# Fitting a nanobody to a Bacteroidaceae acyltransferase

The surface this nanobody covers is a patchwork of strands and loops on an acyltransferase from Bacteroidaceae, with acidic, basic and hydrophobic side chains all on display. Every structure described here is a computed model, and every outcome is a prediction drawn from such models, not a measurement.

Target sequence: MLSYNTQGNQFKCHGFLLHTSIKIRGKNNQLIIGKGVKINNAKIVISGTNNKLIIHENVVFHEGGRVKLEDEENLIEIGENSDFVDCFFAVSDCKSKVVIGRDCMFSAKIIIRNSDVHSILNEHNERINPARDTIIGDRVWVGYGVNILKGVHIGNDAVIGTQSVVAGDVFAGCVAVGNPAKVVKSGVHWCRERI

Starting nanobody: QVQLQESGGGLVQAGDSLRLSCAASGRTDSIIYVGWFRQAPGKEREFVAGINMRTGSTHYADFVKGRFTISRDNVKNTVYLQMNSLKPEDTAVYYCAAEALRPGSRRLYIEIYWGQGTQVTVSS

This is the structural model for those sequences.
């Protein structure tokens, strides 16, 4: 089900959508869905001004998910061949991004943020918790129920264990678990096969 | 392109201190994270410490907490590992590694660069 206005908003889809709702509101927002993309049972809402959602080729949303992309000048970009069972991309505030590399494998009940949404103020009424870019590299495996908080960097080939809260960076080839997630192993890579 | 050069390794006695340096050259403004790793003979390479080059936030493996301190000098594009109270089990080749953002024709990539390593030997 598709609903959007024409105030400079752009929707380009070269993929396949099944049981998926798309709402694009506001001004000059972009949704670009690449070739071979399959999105099942998802809800995508883009609102505000100058926001972009770019989904590169062969990305799969297997069993649901949500995108809430709002406010101003925010970007979500998902690299080719990455797949997601059920992920919530919650992106708001301004001039910030969530970037995910290629060949990633994300499980279900995952939340990814760039922002705390609401303001925390100091004694002078100045906001002290701005949005920060969340950057996830290539070939990252994210387990069930993980929360990825604003501003974290997860390097290539990293593995995030089930139910973890990623509040700090995880270097490439590391396994991190817990709340907050901490590195427990390094120098690894993973594969989809049960060998 | 980013190039990394480690220095500061050597032979010391148990209880001594050493300071390792990792000097970065090339597109150093693209570096987002620098980590120290070590590999002892017959063992897997393991994470020691890391620093986020954008925020200054630091992370340490449990086995080195309290003895090692990672720091940076952004003017010199150098990351340091201060190693205090060294033990024979700290004997290893120490590597620095950097993760850097590289714009591609279609999207942003993360590249990983490794130094050549520097030997640290702690005699009993």
């Amino acid at each position: 089900m598709l609903s959007y206005n024409t105030q400079g908003n752009q929707f380009k889809c070269h993929g396949f959508l099944l049981h998926t709702s798309i709402k694009i509101r506001g001004k000059n927002n972009q949704l670009i869905i690449g070739k071979g993309v399959k999105i099942n049972n998802a809800k995508i809402v883009i609102s505000g001004t100058n926001n972009k959602l770019i989904i590169h080729e062969n990305v799969v949303f297997h069993e649901g998910g949500r995108v809430k992309l709002e406010d101003e000048e925010n970007l979500i970009e998902i690299g080719e061949n990455s797949d997601f069972v059920d992920c919530f991309f919650a992106v708001s505030d301004c001039k910030s991004k969530v970037v995910i590399g290629r060949d990633c494998m994300f499980s279900a009940k995952i939340i990814i943020r760039n922002s705390d949404v609401h303001s925390i103020l100091n004694e002078h009424n100045e906001r002290i918790n701005p949005a920060r870019d969340t950057i996830i590299g290539d070939r990252v495996w994210v387990g069930y129920g993980v929360n990825i908080l604003k501003g974290v960097h997860i390097g290539n080939d990293a593995v995030i264990g089930t139910q973890s809260v990623v509040a700090g960076d995880v270097f490439a080839g590391c396994v991190a678990v817990g709340n907050p997630a901490k590195v427990v192993k390094s120098g690894v890579h993973w594969c989809r096969e049960r060998i | 392109q980013v190039q990394l050069q480690e220095s500061g390794g050597g032979l010391v006695q148990a209880g001594d201190s050493l300071r390792l340096s990792c000097a970065a050259s090339g597109r150093t403004d693209s570096i987002i994270y620098v980590g120290w790793f070590r590999q002892a003979p017959g063992k897997e390479r393991e994470f020691v410490a890391g620093i986020n080059m954008r925020t200054g936030s630091t992370h340490y493996a449990d086995f080195v907490k309290g003895r090692f301190t990672i720091s940076r000098d952004n003017v010199k594009n150098t990351v340091y590992l201060q190693m205090n109270s060294l033990k024979p089990e700290d004997t290893a080749v120490y590597y620095c590694a950097a993760e850097a953002l590289r714009p591609g024709s279609r999207r942003l990539y993360i590249e990983i660069y490794w130094g050549q390593g520097t030997q640290v030997t702690v005699s009993s």

Numbering runs sequentially along each chain and follows no antibody scheme. Mutations are always in the binder, whose three variable loops are CDR1, CDR2 and CDR3. Each design is made from, and compared with, the best one so far, called the template.

## 1. Y33M

What happens when Y33M replaces an aromatic ring in CDR1 with a flexible chain?

The design is far superior by the score and becomes the template. Met33 lies against the target's Asp169 and Phe171, as Tyr33 does, and the binder's Ile112 now reaches Phe171 too. Since position 33 keeps the same partners, the gain may come from methionine adapting more easily to their shape.

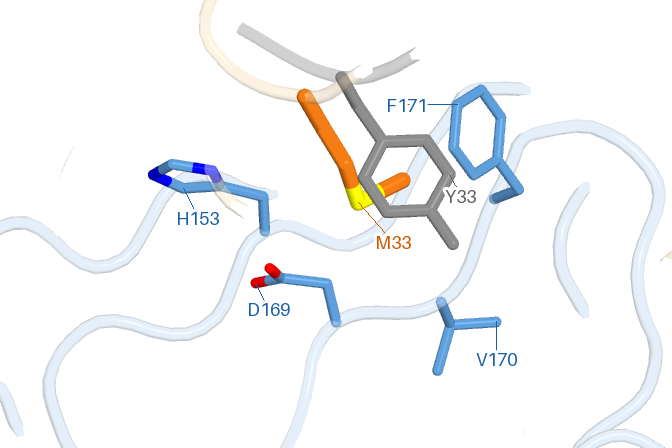
Y33M beside target His153, Asp169, Val170 and Phe171, with the old side chain gray, the new one orange and target residues blue. These views use one predicted model apiece and draw its polar contacts as dashes; only those that persist from model to model count as bonds in the text.

## 2. R54Y and R106S

How does the binder fare with R54Y in CDR2 and R106S in CDR3?

By the score, it is far inferior. In the template, Arg54 forms a salt bridge with target Asp133, and Arg106 pairs with target Glu57 and Glu80. Neither replacement is charged, and the mutant cannot be placed reliably on the target. Lost charge pairing is a plausible cause, though neither mutation can be singled out.

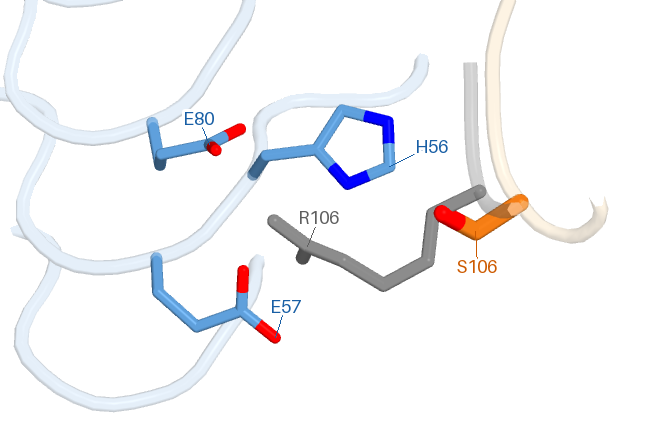
R106S with target His56, Glu57 and Glu80.

## 3. R107L and L108K

What follows when R107L and L108K move a positive charge one place along CDR3?

The result is far inferior by the score. The template's Arg107 makes salt bridges to target Glu80 and Asp138 while resting against His56, Gly79 and the like-charged Arg102. Leu107 only grazes target Glu77. Next door, Leu108 sits against target Lys97 and Val99, whereas Lys108 hardly reaches Val99, perhaps repelled by Lys97. The binder's Arg106 also loses its bridge to Glu57.

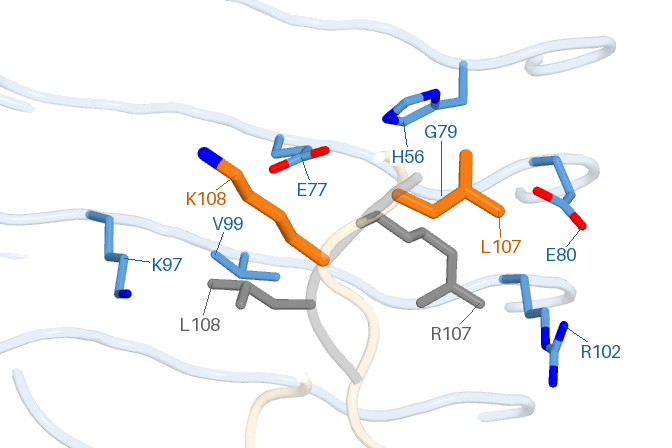
R107L and L108K among target His56, Glu77, Glu80, Lys97, Val99 and Arg102.

## 4. R107W and L108D

What if the same positions take a large ring and an acid, through R107W and L108D?

This design also scores as far inferior. Trp107 spreads over target His56, Glu77 to Gly79, and Val99 to Arg102, but forms no salt bridge. Asp108 finds no lasting partner. Broader packing apparently cannot make up for losing both the arginine's charge pairs and the leucine's contacts.

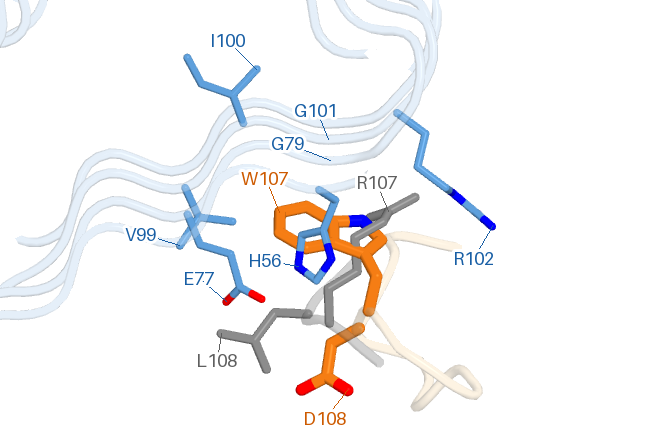
R107W and L108D with target His56, Glu77, Gly79 and Val99 to Arg102.

## 5. R107K

How does R107K, which keeps the positive charge in CDR3, compare with the template?

It is inferior by the score. Lys107 retains contact with target His56 and the salt bridge to Glu80, but gives up Asp138, Gly79 and Arg102. The binder's Arg106 loses its own bridge to Glu80. Arginine's broad guanidinium group probably spans two acids in a way that lysine's single amine cannot.

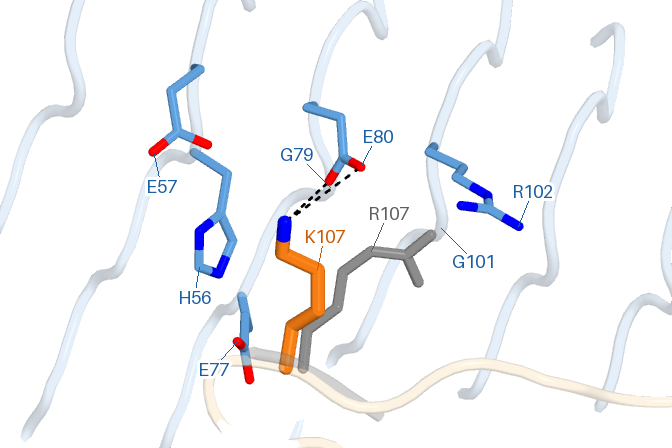
R107K near target His56, Glu57, Gly79, Glu80 and Arg102.

## 6. H59N and R107K

What comes of pairing R107K with H59N in CDR2?

The pair is far inferior to the template by the score. Lys107 again bridges only to target Glu80. Asn59 preserves the hydrogen bond that His59 makes to the backbone of target Asp169, but not its packing against Gly168. Because R107K alone costs less, the histidine ring seems to contribute something of its own.

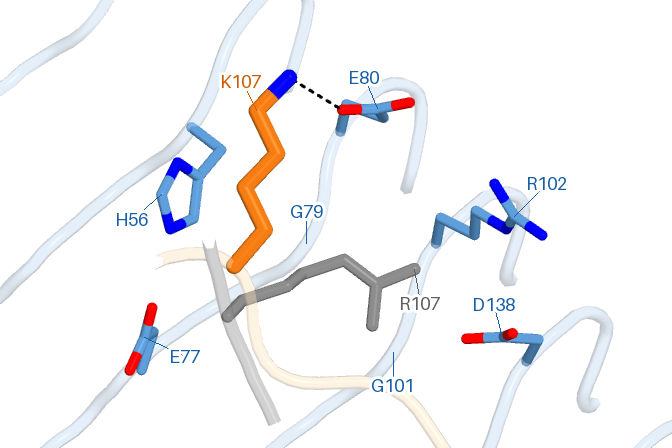
R107K with target His56, Glu77, Glu80, Arg102 and Asp138.

## 7. R107I and I110R

What is the effect of exchanging two CDR3 residues through R107I and I110R?

The score marks this design as far inferior. Its placement on the target is too uncertain for new contacts to be read. Ile107 cannot form the old salt bridges, and Arg110 brings a charge to where Ile110 nestles against target Ile135 and Gly137. Either mismatch, or both, could be responsible.

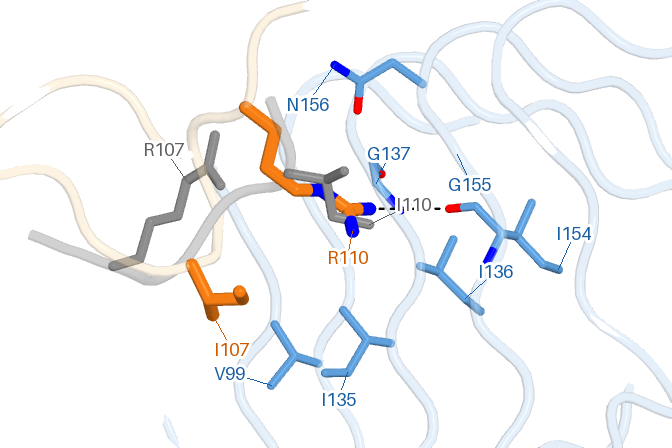
I110R and R107I with target Val99, Ile135, Gly137 and Asn156.

## 8. M33Y and I112L

Where do M33Y in CDR1 and I112L in CDR3 leave the design?

They leave it far inferior by the score. Tyr33 still meets target Asp169 and Phe171, but Leu112 lacks the contact that Ile112 has with Phe171, and the binder's Arg106 loses its bridge to Glu80. Undoing the first design's mutation could explain much of the drop, so the leucine's share is unclear.

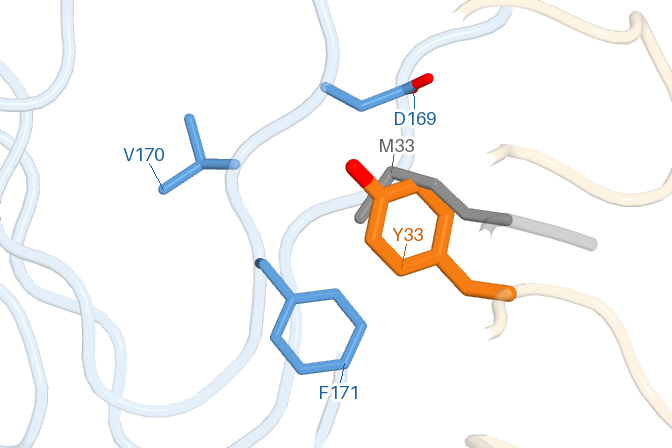
M33Y beside target Asp169, Val170 and Phe171.

## 9. R107Y

What does R107Y, a lone aromatic substitution in CDR3, do?

It yields a far inferior design by the score. Tyr107 covers target His56, Gly79 and Arg102 just as arginine does, but the bridges to Glu80 and Asp138 vanish, and the binder's Leu101 leaves target Ile135. With local packing preserved, and with lysine having cost less, positive charge looks important here.

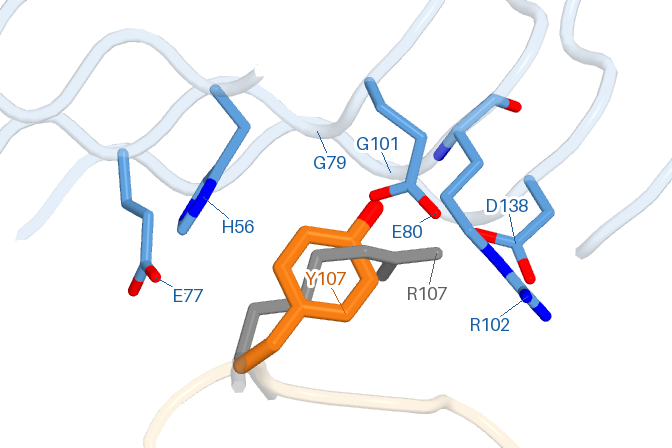
R107Y among target His56, Gly79, Glu80, Arg102 and Asp138.

## 10. E99A

How does the design respond when E99A trims a CDR3 side chain to a methyl group?

By the score, it becomes far inferior. Glu99 leans on target Phe171 and hydrogen-bonds to the backbone of Ala172. The mutant gives no trustworthy arrangement of the complex, which suggests that the glutamate helps anchor CDR3. Alanine has neither its reach nor its hydrogen-bond acceptors.

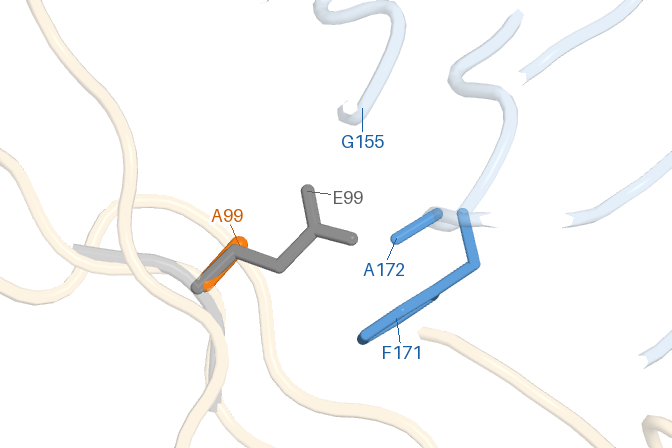
E99A laid onto the template's pose, with target Gly155, Phe171 and Ala172.

## 11. Y109I and I112D

What results from Y109I and I112D, both toward the end of CDR3?

The design is superior by the score, and both mutations enter the template. Tyr109 only brushes target Asp138, and Ile109 has no persistent contact. Asp112 trades packing on target Phe171 for a hydrogen bond to Asn156, whose amide suits a carboxylate. The binder's Arg107 and the backbone of Leu108 also engage target Glu77. These additions may explain the gain, but neither mutation is tested alone.

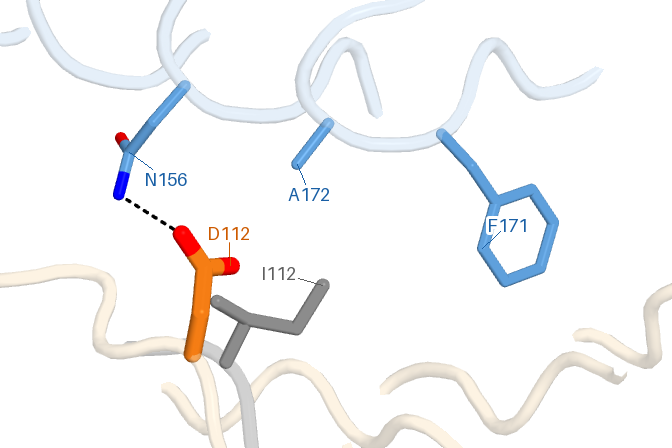
I112D with target Asn156, Phe171 and Ala172.

## 12. G35V

What happens when G35V adds a branched side chain to CDR1?

The outcome is far inferior by the score. Val35 presses on target Phe171, which Gly35 scarcely reaches. Although some contacts appear elsewhere, the binder loses hydrogen bonds from His59 to target Asp169 and from the Leu108 backbone to target Glu77. The added bulk may crowd Phe171 and shift the binder.

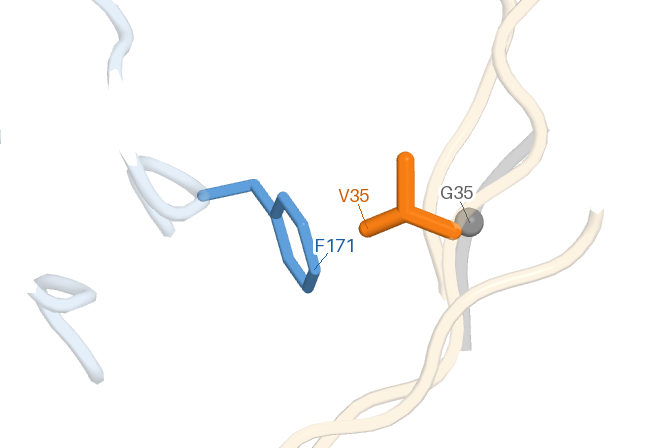
G35V next to target Phe171.

## 13. I32L

Does it matter if I32L moves the branch point of a CDR1 side chain?

It does: the design is superior by the score and takes over as template. Both isomers rest on target His153. Elsewhere, the binder's Arg107 gains target Gly79, but Leu101 and Leu108 lose contacts, and Asp112 approaches the target's like-charged Asp157. The contacts do not account for this improvement.

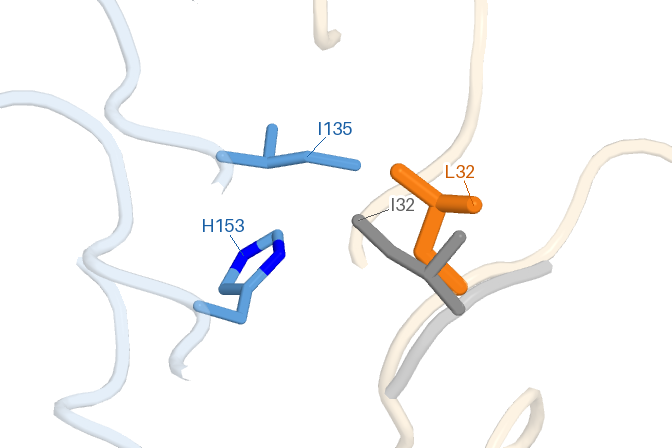
I32L with target Ile135 and His153.

## 14. V34I

What does an extra carbon in CDR1, from V34I, change?

The design is about level by the score, so the template stays. Either side chain only skims target Phe171. The binder's Leu32 and Phe37 gain contacts while His59 and Glu99 lose some, and these shifts may cancel.

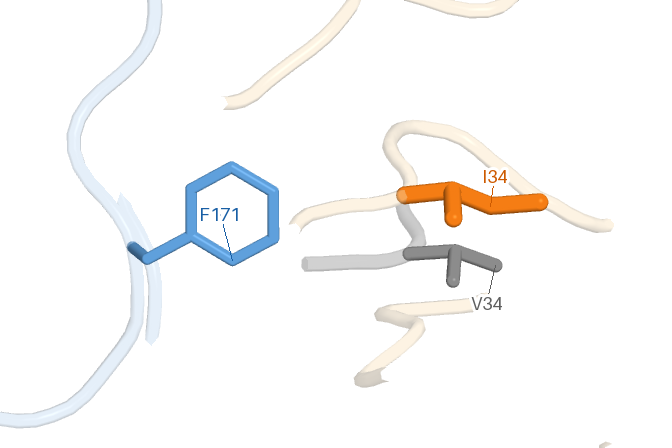
V34I near target Phe171.

## 15. V34G

What if V34G removes that CDR1 side chain altogether?

The score is again essentially unchanged, and Val34 is kept. Gly34 remains at the fringe of target Phe171, and no other contact changes. Tolerance of both a larger and a smaller residue suggests that this side chain adds little to the modeled interface.

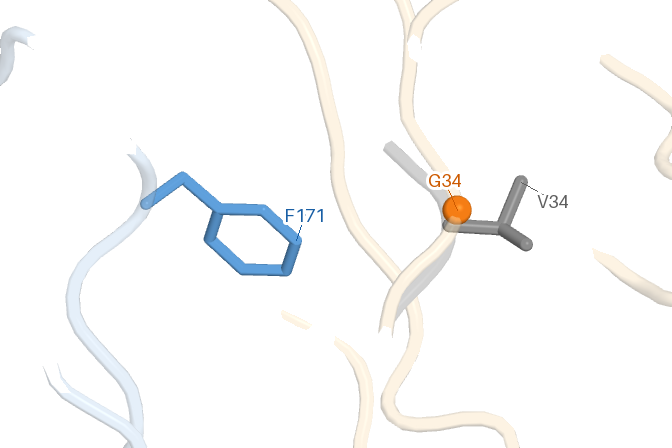
V34G near target Phe171.

## 16. T55G and I110L

How do T55G in CDR2 and I110L in CDR3 perform together?

Superior by the score, this design becomes the template. Position 55 has no stable target contact before or after. Leu110 keeps the backbone hydrogen bond to target Asn156 and settles against Ile135 and Gly137, packing that Ile110 makes in an earlier template but lacks in the preceding one. The binder's Leu32 gains target Ile135 and a backbone hydrogen bond to His153, while its His59 and Glu99 each lose a hydrogen bond. A better fit around Ile135 is plausible, though an indirect effect of Gly55 cannot be excluded.

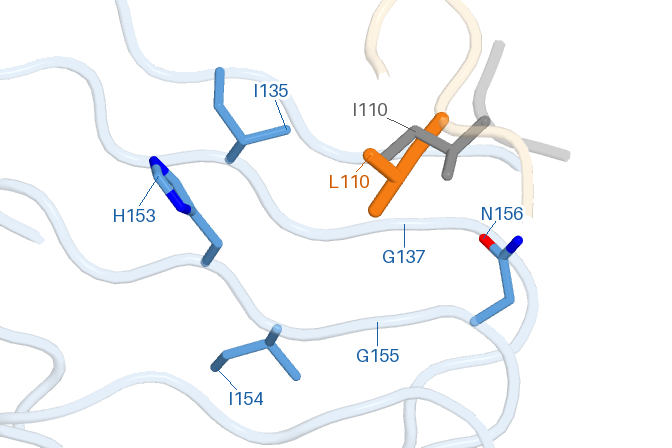
I110L with target Ile135, Gly137 and His153 to Asn156.

## What this target wants from a binder

The best design is the sixteenth, which carries I32L, Y33M, T55G, Y109I, I110L and I112D. It is far superior to the start by the score, and its interface is predicted with confidence.

Final sequence: QVQLQESGGGLVQAGDSLRLSCAASGRTDSILMVGWFRQAPGKEREFVAGINMRGGSTHYADFVKGRFTISRDNVKNTVYLQMNSLKPEDTAVYYCAAEALRPGSRRLILEDYWGQGTQVTVSS

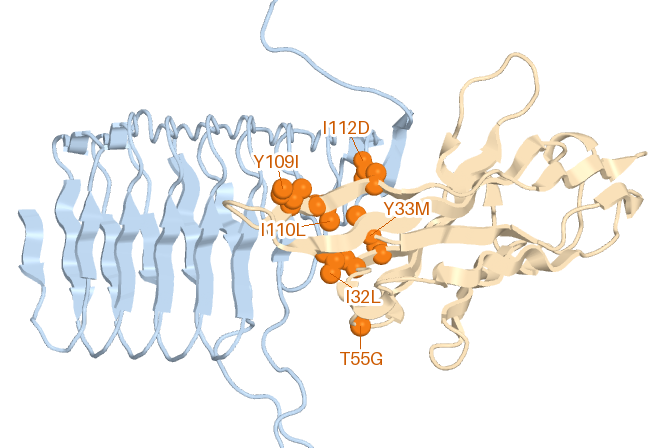
The whole final complex, with the target pale blue, the binder pale orange and side chains that differ from the start as orange spheres.

The predictions favor positive charge facing the target's acidic loops. Binder position 107 does best as arginine, bridging target Glu80 and Asp138. Lysine falls short, and every design with an uncharged residue there falls far short. Arg106, paired with target Glu57, and Leu108, against target Lys97 and Val99, also appear worth keeping, although they are changed only in double mutants.

Around target Phe171 and Asp169, the models prefer a flexible methionine at binder position 33, a space-saving glycine at 35, histidine at 59, and a glutamate at 99 that reaches the backbone of target Ala172. The binder's Asn52 and its framework residues Phe37 and Phe47 complete this patch but are untested. Around target Ile135, the favored design has leucines at 32 and 110, with Asp112 hydrogen-bonding to target Asn156. Binder position 34 is tolerant.

For predicted binding, the changes to avoid are giving up salt bridges for packing, shortening Glu99 to alanine, and adding bulk at positions 33 or 35. A side chain that touches more of the target does not necessarily make a better design.